# A minibinder against a Caulobacterales gene transfer agent family protein

The binder covers a mostly helical surface on its target, a gene transfer agent family protein from Caulobacterales. The site runs along one helix, through a loop and onto a short helical stretch rich in alanine, with a phenylalanine and a lysine joining from later in the chain. The binder, a 79-residue miniprotein, meets this surface with its first and third helices.

Target sequence: MSRDGSVTLVWGDDEYLFRLGLAQWRRIQEKCDAGPGEIYRRLVTIATVLEKGVTLTQAAAMGAIGDWRIDDVREPILQGLVGGGMSEIAAGALVRTRVDPVVDFKTHLALAFGIVKAGLGEVPDEPLGEPAGGAKKPARSPRARSGSRRSTATA

Starting binder sequence: SLEERIDELVEQLHAIFDRLEPLAERYAAENGIPVEDALQAIQALPRSAPAYRELAQIQREARPVFDQVMDARIRLDAQ

Predicted starting complex, target first:
Amino acid sequence: MSRDGSVTLVWGDDEYLFRLGLAQWRRIQEKCDAGPGEIYRRLVTIATVLEKGVTLTQAAAMGAIGDWRIDDVREPILQGLVGGGMSEIAAGALVRTRVDPVVDFKTHLALAFGIVKAGLGEVPDEPLGEPAGGAKKPARSPRARSGSRRSTATA
Amino acid sequence: SLEERIDELVEQLHAIFDRLEPLAERYAAENGIPVEDALQAIQALPRSAPAYRELAQIQREARPVFDQVMDARIRLDAQ
């Protein structure tokens, strides 16, 4: 995990650099109506169980595994590519080609979750020396979370 | 460890989910539809329907396990 919240992940046959900076998080917040912590919470359960062999069919049968939406997956991938240096035109084309057909959605869930985790990666609590993001700084309440309105205007 | 806890919780989920396949197969056979369509069809039934109630019970049993997975993963990621 990089110190600037970037991550290189395999997607298809290639590696891509993803990074969620402030501009990217603002775009995600606008599109998903959710701040960084809420996006993480929407994705964490489904991404974790898929990693451990629960199938997408089983997860879908439960109906209520997090309130994630298609844009909670799509937008972190799109904005992560842009924040990692890909032009908006190229990132948009790649996402339209690979994500929008919805033919491999569990791969994209895992990808989006990895990007989001890296973007939150300044969480300071890992005593192991391994980068869990937080060991560098005590980030008890990242600034972006104070701007979130849990179910306010939309509810 | 938190990873071991998550593995235990997922094992519980698999045990609960083992009940989905017999339900889907039975419903599909009774209604003449493909098995892969069965759970979606059951979810659209009236709440009084026996198949709906059976699926709903499986969902009720799984929900607290999913909540515990979420809590454990949040703690793991915060390390």

All structures and effects on binding described here are computed predictions, and none has been measured. Each round makes substitutions in the template, meaning the best design so far, and compares the variant with it.

## Helix 3 and its neighbours, from Tyr40 to Met62 of the target

Round 1 makes D77N, and as a result much of the predicted affinity is lost. Near the end of helix 3, binder Asp77 hydrogen-bonds to target Tyr40 and lies against target Lys117, forming a salt bridge with it. Asparagine is almost the same size and keeps the hydrogen bond, but it is neutral and loses touch with the lysine. The negative charge therefore seems to be what matters, perhaps all the more because binder Arg73 places a positive charge close to that same lysine.

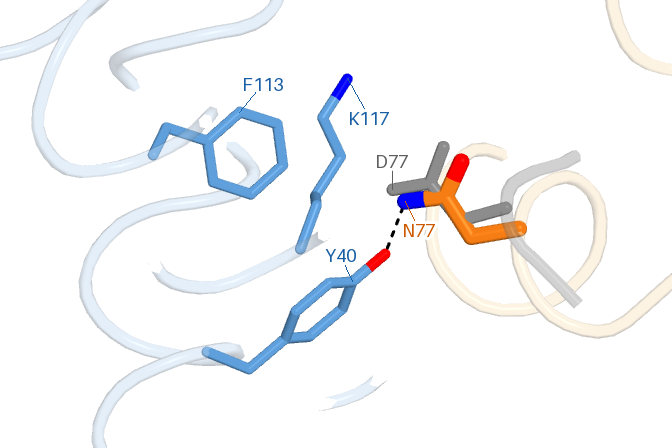
D77N beside target Tyr40, Phe113 and Lys117, with the old side chain in gray, the new one in orange and the target's residues in blue. In every panel, a dashed line is a polar contact in that particular model; a bond that most other predictions lack is treated as absent in the text.

In round 2, the variant carrying Q59R and M70R is judged better than the template in predicted binding. Both positions are on helix 3. Like the glutamine before it, binder Arg59 hydrogen-bonds to the backbone of target Ala61 and rests on target Met62. Binder Arg70 lies against target Val44, as the methionine did. Arginine's long aliphatic stem can cover nonpolar surface, but these unchanged contacts do not explain the gain, and neither substitution can be credited alone. Both are carried forward in the new template.

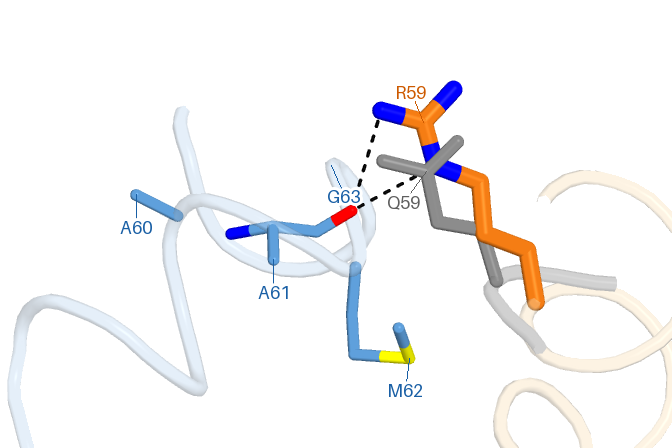
Q59R with target Ala60, Ala61, Met62 and Gly63.

For round 3, the model suggests that I6W and R59A together hinder recognition of the target. On helix 1, binder Trp6 keeps the isoleucine's contact with target Lys52 and also reaches target Thr48. Binder Ala59 still touches target Met62, but its side chain cannot hydrogen-bond to the Ala61 backbone.

The whole binder shifts. Its Leu13 meets target Val49 and Lys52, and its His14 leaves target Val54 for a hydrogen bond to the Lys52 backbone. Binder Asp7 loses its salt bridge to Lys52, and binder Phe66 comes away from target Thr45. The bulky indole, the missing hydrogen bond or both could be responsible. The template stays as it is.

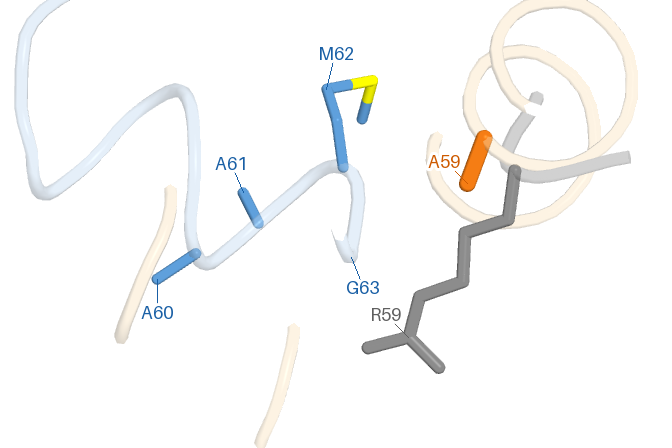
R59A with target Ala60, Ala61, Met62 and Gly63.

Round 4 brings D77T, with which affinity is expected to fall sharply. Binder Thr77 still touches and hydrogen-bonds to target Tyr40, and it now meets target Glu122. It has no contact with target Lys117, however, and binder Arg73 loses its hydrogen bond to target Thr48. Two neutral side chains have now kept the tyrosine hydrogen bond and fared badly, which points to the salt bridge as the reason to retain Asp77.

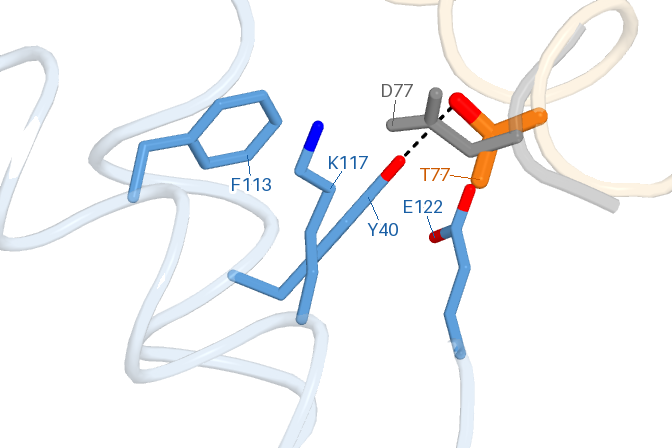
D77T among target Tyr40, Phe113, Lys117 and Glu122.

## The target's Val44 to Lys52 stretch

The R73F variant of round 5 is predicted to bind far worse than the template. Binder Arg73, on helix 3, lies against target Val44, Thr48 and Phe113, hydrogen-bonds to Thr48 and forms a salt bridge with target Glu51. Phenylalanine removes the like charge near target Lys117, but it can make neither polar interaction, and the model cannot place the variant reliably. Whatever repulsion the arginine suffers is apparently outweighed by what it provides.

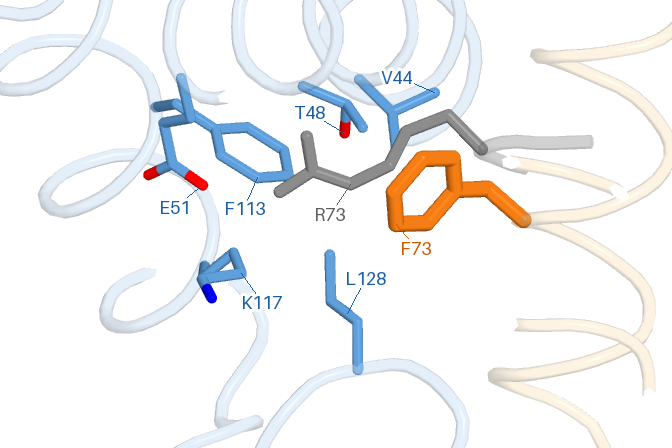
R73F with target Val44, Thr48, Glu51, Phe113, Lys117 and Leu128.

In round 6, the model suggests that F66L with V69Y strongly hinders recognition. Binder Phe66, in the middle of helix 3, covers a largely nonpolar patch formed by target Thr45, Val49, Met62 and Ile65. The smaller leucine only grazes target Ala64. Where binder Val69 simply touched target Thr48, the tyrosine hydrogen-bonds to it and reaches Thr45 and Val49, taking over part of the vacated patch.

Binder His14 gains contact with target Gly53 and a hydrogen bond to the Lys52 backbone. Meanwhile binder Ile6 and Asp7 lose hold of Lys52, and binder Arg73 loses its hydrogen bond to Thr48. The new ring appears to be a poor replacement for the old one, although the two substitutions cannot be judged separately. Neither is kept.

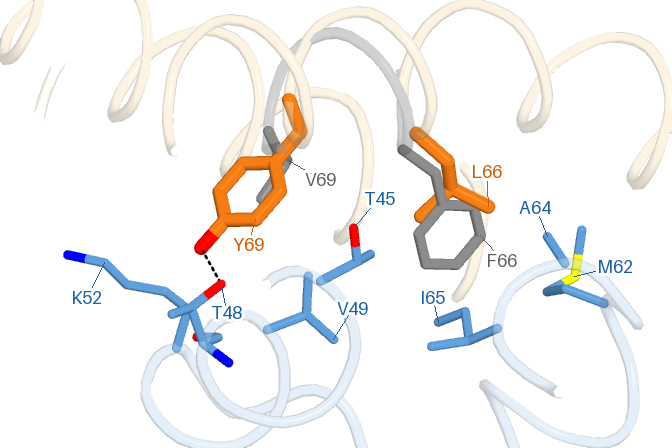
F66L and V69Y with target Thr45, Thr48, Val49, Lys52, Met62, Ala64 and Ile65.

With D7G in round 7, predicted affinity is neither appreciably gained nor lost. Binder Asp7, early in helix 1, forms a salt bridge with target Lys52, whereas glycine makes no lasting contact. Binder His14 picks up a hydrogen bond to the Lys52 backbone, which might compensate. The ion pair may also be worth little, as is common where water competes for both charges. The template keeps Asp7.

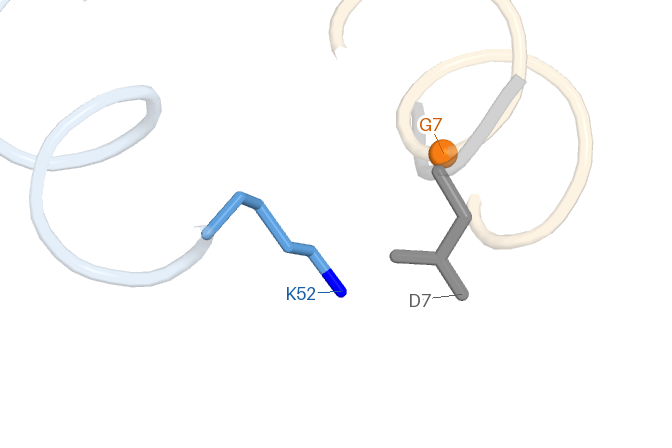
D7G next to target Lys52.

Round 8 tests R73I, and its modelled binding is far weaker than the template's. No dependable placement on the target emerges. Isoleucine might seem a fair partner for target Val44 and Phe113, but it is short and branched, with nothing to offer Glu51 or the Thr48 hydroxyl. As with phenylalanine, losing the arginine's polar tip is a likely cause.

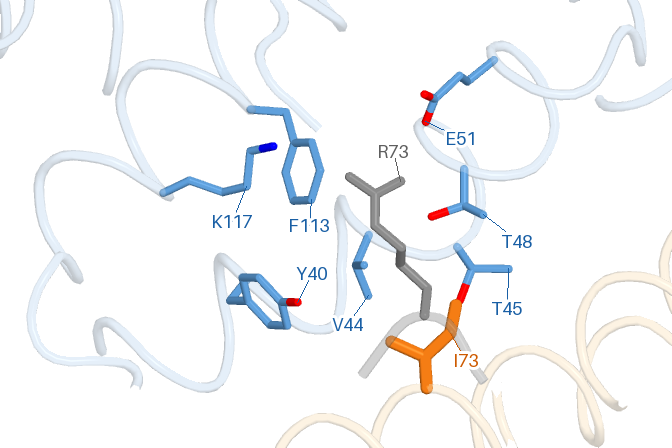
R73I with target Tyr40, Val44, Thr45, Thr48, Glu51, Phe113 and Lys117.

In round 9, the model suggests that I6L has little effect on recognition. Binder Ile6 rests against target Lys52, while leucine touches target Thr48 instead, and binder Phe66 loses its contact with target Ile65. Either aliphatic side chain seems adequate at this end of helix 1, and the template retains isoleucine.

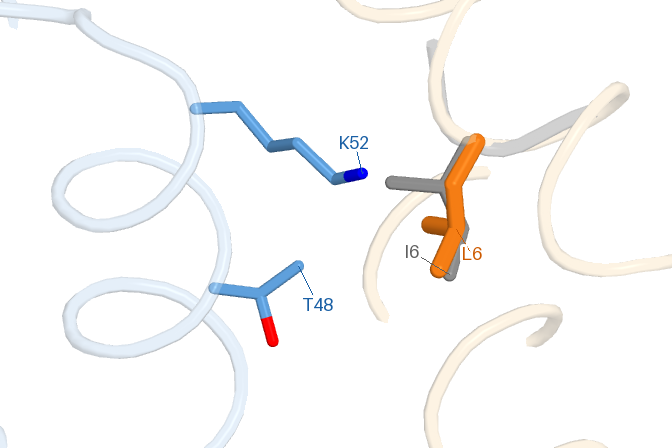
I6L between target Thr48 and Lys52.

Round 10 makes R73L, at a large cost in predicted affinity. Once again the binder's position on the target is uncertain. Leucine suits a helix well, so isoleucine's awkward branching is unlikely to be the whole explanation for round 8. All three hydrophobic replacements lack the charge and hydrogen bonding that arginine brings to target Glu51 and Thr48, and Arg73 stays.

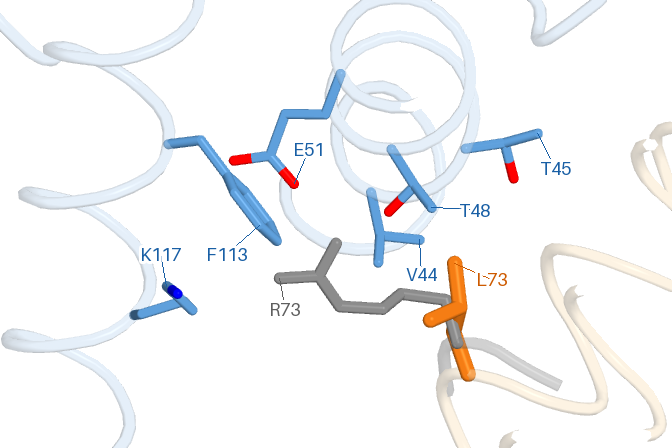
R73L with target Val44, Thr45, Thr48, Glu51, Phe113 and Lys117.

The D7V variant of round 11 is judged about equivalent to the template in computed binding. Valine gives up the salt bridge and merely brushes target Lys52, while binder Ile74 gains a contact with target Val44. Together with the glycine result, this suggests that position 7 contributes little. Neither replacement offers an advantage, so the aspartate remains.

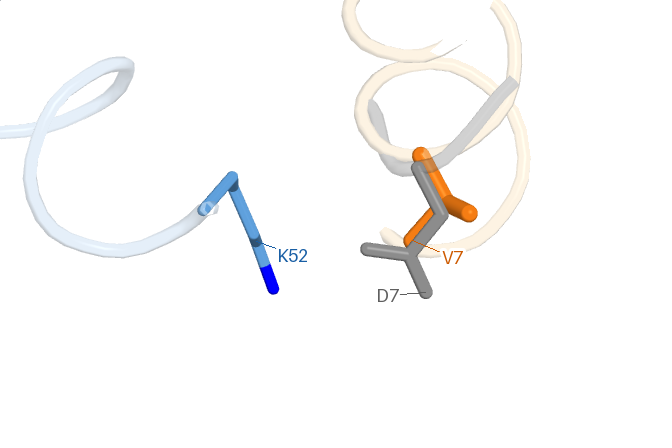
D7V next to target Lys52.

## The target's Gly53 loop and the surface around Met62

For round 12, the model suggests that H14F enhances recognition of the target. Binder His14, on helix 1, touches target Val54, and phenylalanine spreads over both Val54 and Gly53. A glycine leaves the loop's backbone open to a flat ring, and the valine offers a nonpolar partner, so the more hydrophobic ring plausibly fits better.

Neighbouring contacts also change. Binder Ile16 meets target Met62, binder Leu20 meets target Ala61, and binder Arg59 reaches target Gly63. Binder Phe17 leaves Val54, and binder Phe66 leaves target Ile65. Some of the gain may come from this resettling. H14F joins Q59R and M70R in the template.

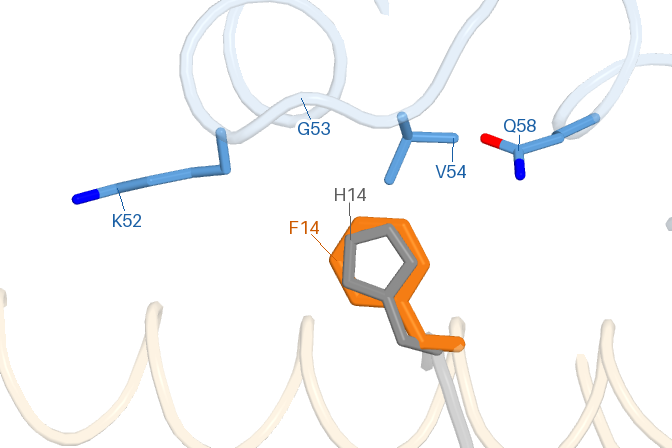
H14F with target Lys52, Gly53, Val54 and Gln58.

R59H, in round 13, leaves predicted affinity about where it is. Binder Arg59 by now hydrogen-bonds to the backbone of target Ala60 and Ala61 and lies against Met62 and Gly63. Histidine keeps all of this except the bond to Ala60, although binder Ala62 loses its contact with target Met62. A side chain able to bond to the Ala61 backbone may be enough here, without arginine's full charge. The template keeps Arg59.

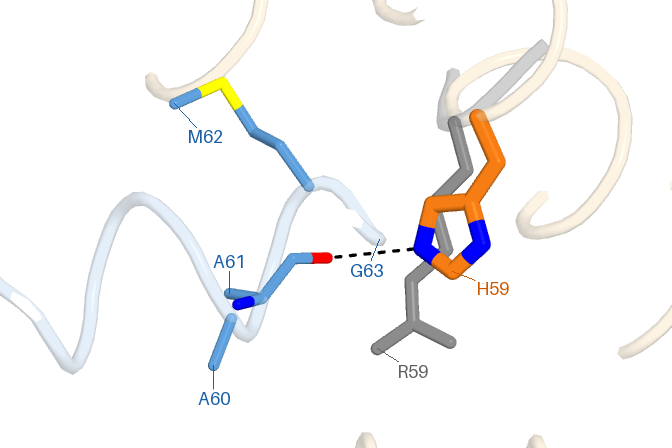
R59H with target Ala60, Ala61, Met62 and Gly63.

## Side-chain packing along the target's Val44 to Lys52 helix

Round 14 introduces V10E, and the variant is expected to bind far worse. Binder Val10, on helix 1, sits against target Lys52. A glutamate might be imagined pairing with that lysine, but the model finds no trustworthy arrangement for the complex, so there are no new contacts to interpret. The valine probably covers the lysine's aliphatic stem, in a spot where a carboxylate would be costly to strip of water.

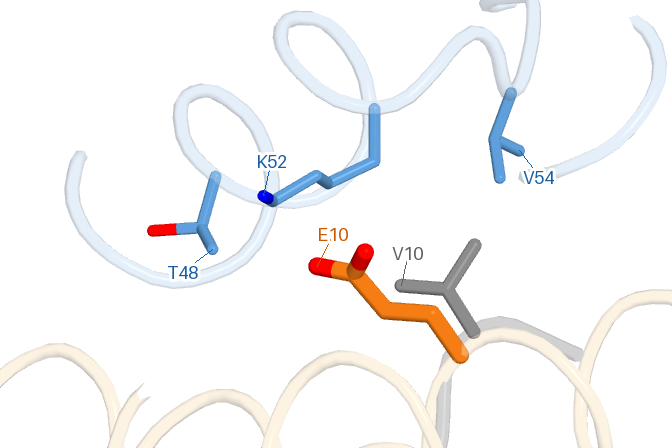
V10E, laid onto the earlier design's pose, with target Thr48, Lys52 and Val54.

In round 15, the model suggests that F66H greatly impairs recognition. In this template, binder Phe66 touches target Thr45, Val49, Ala59, Met62 and Ala64. Histidine keeps Thr45, Met62 and Ala64 and adds Ile65, but loses Val49 and Ala59. The smaller, more polar ring seems ill suited to so hydrophobic a patch. This agrees with the leucine-containing variant of round 6, in which position 66 also leaves Val49. Phe66 is retained.

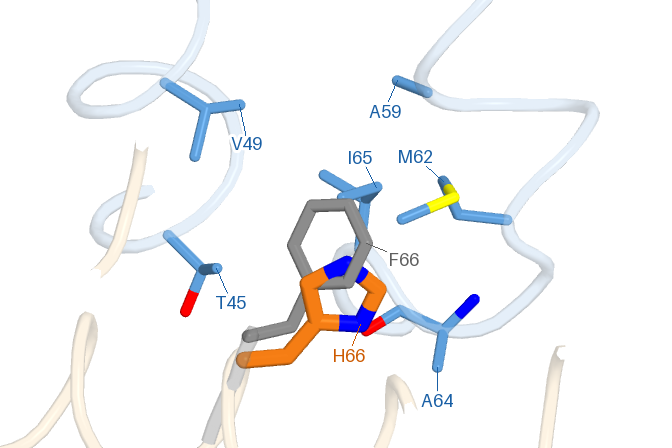
F66H among target Thr45, Val49, Ala59, Met62, Ala64 and Ile65.

As a result of R70I in round 16, predicted affinity drops steeply. Binder Arg70 lies against target Val44, whereas isoleucine touches Thr45 and Thr48 instead. Farther away, binder Phe17 regains target Val54, but binder Ile16, Arg59 and Phe66 lose their contacts with target Met62, Gly63 and Ala59, respectively. Methionine and arginine are both long and flexible, and both reach Val44. A short, β-branched side chain may instead alter how helix 3 sits. The substitution is not kept.

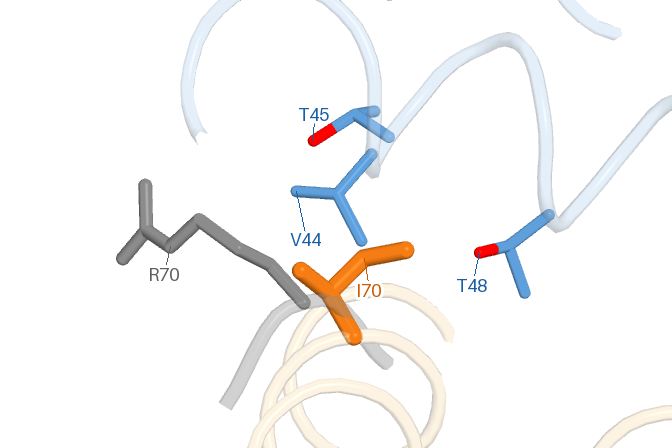
R70I with target Val44, Thr45 and Thr48.

## What this target wants from a binder

The best design is the template from round 12, carrying H14F, Q59R and M70R. It is predicted to bind far better than the starting design, and its interface is modelled with confidence.

Final binder sequence: SLEERIDELVEQLFAIFDRLEPLAERYAAENGIPVEDALQAIQALPRSAPAYRELAQIRREARPVFDQVRDARIRLDAQ

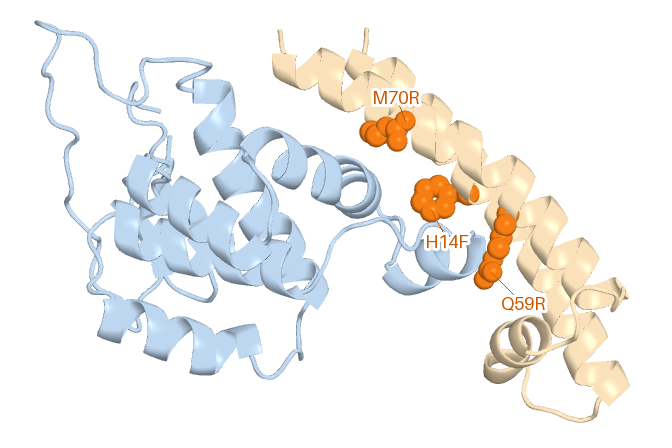
The whole final complex, with the target in pale blue, the binder in pale orange and the side chains that differ from the start as orange spheres.

The predictions favor two charged anchors on binder helix 3: Arg73, facing target Glu51 and Thr48, and Asp77, facing target Lys117 and Tyr40. They disfavor hydrophobic residues at 73 and neutral ones at 77, even those that keep the hydrogen bond.

For the nonpolar surface, they favor phenylalanine at binder position 66, over target Val49 and Met62, and at position 14, over target Gly53 and Val54. Histidine does less well at both. They also favor valine over glutamate at 10, and a long, flexible side chain at 70 that reaches target Val44, with isoleucine to be avoided there.

Binder position 59 accepts arginine or histidine, each hydrogen-bonding to the backbone of target Ala61. Position 6 accepts isoleucine or leucine, and position 7 tolerates losing its salt bridge. The pairs I6W with R59A and F66L with V69Y are both predicted to weaken binding, though the share of each individual substitution is unresolved.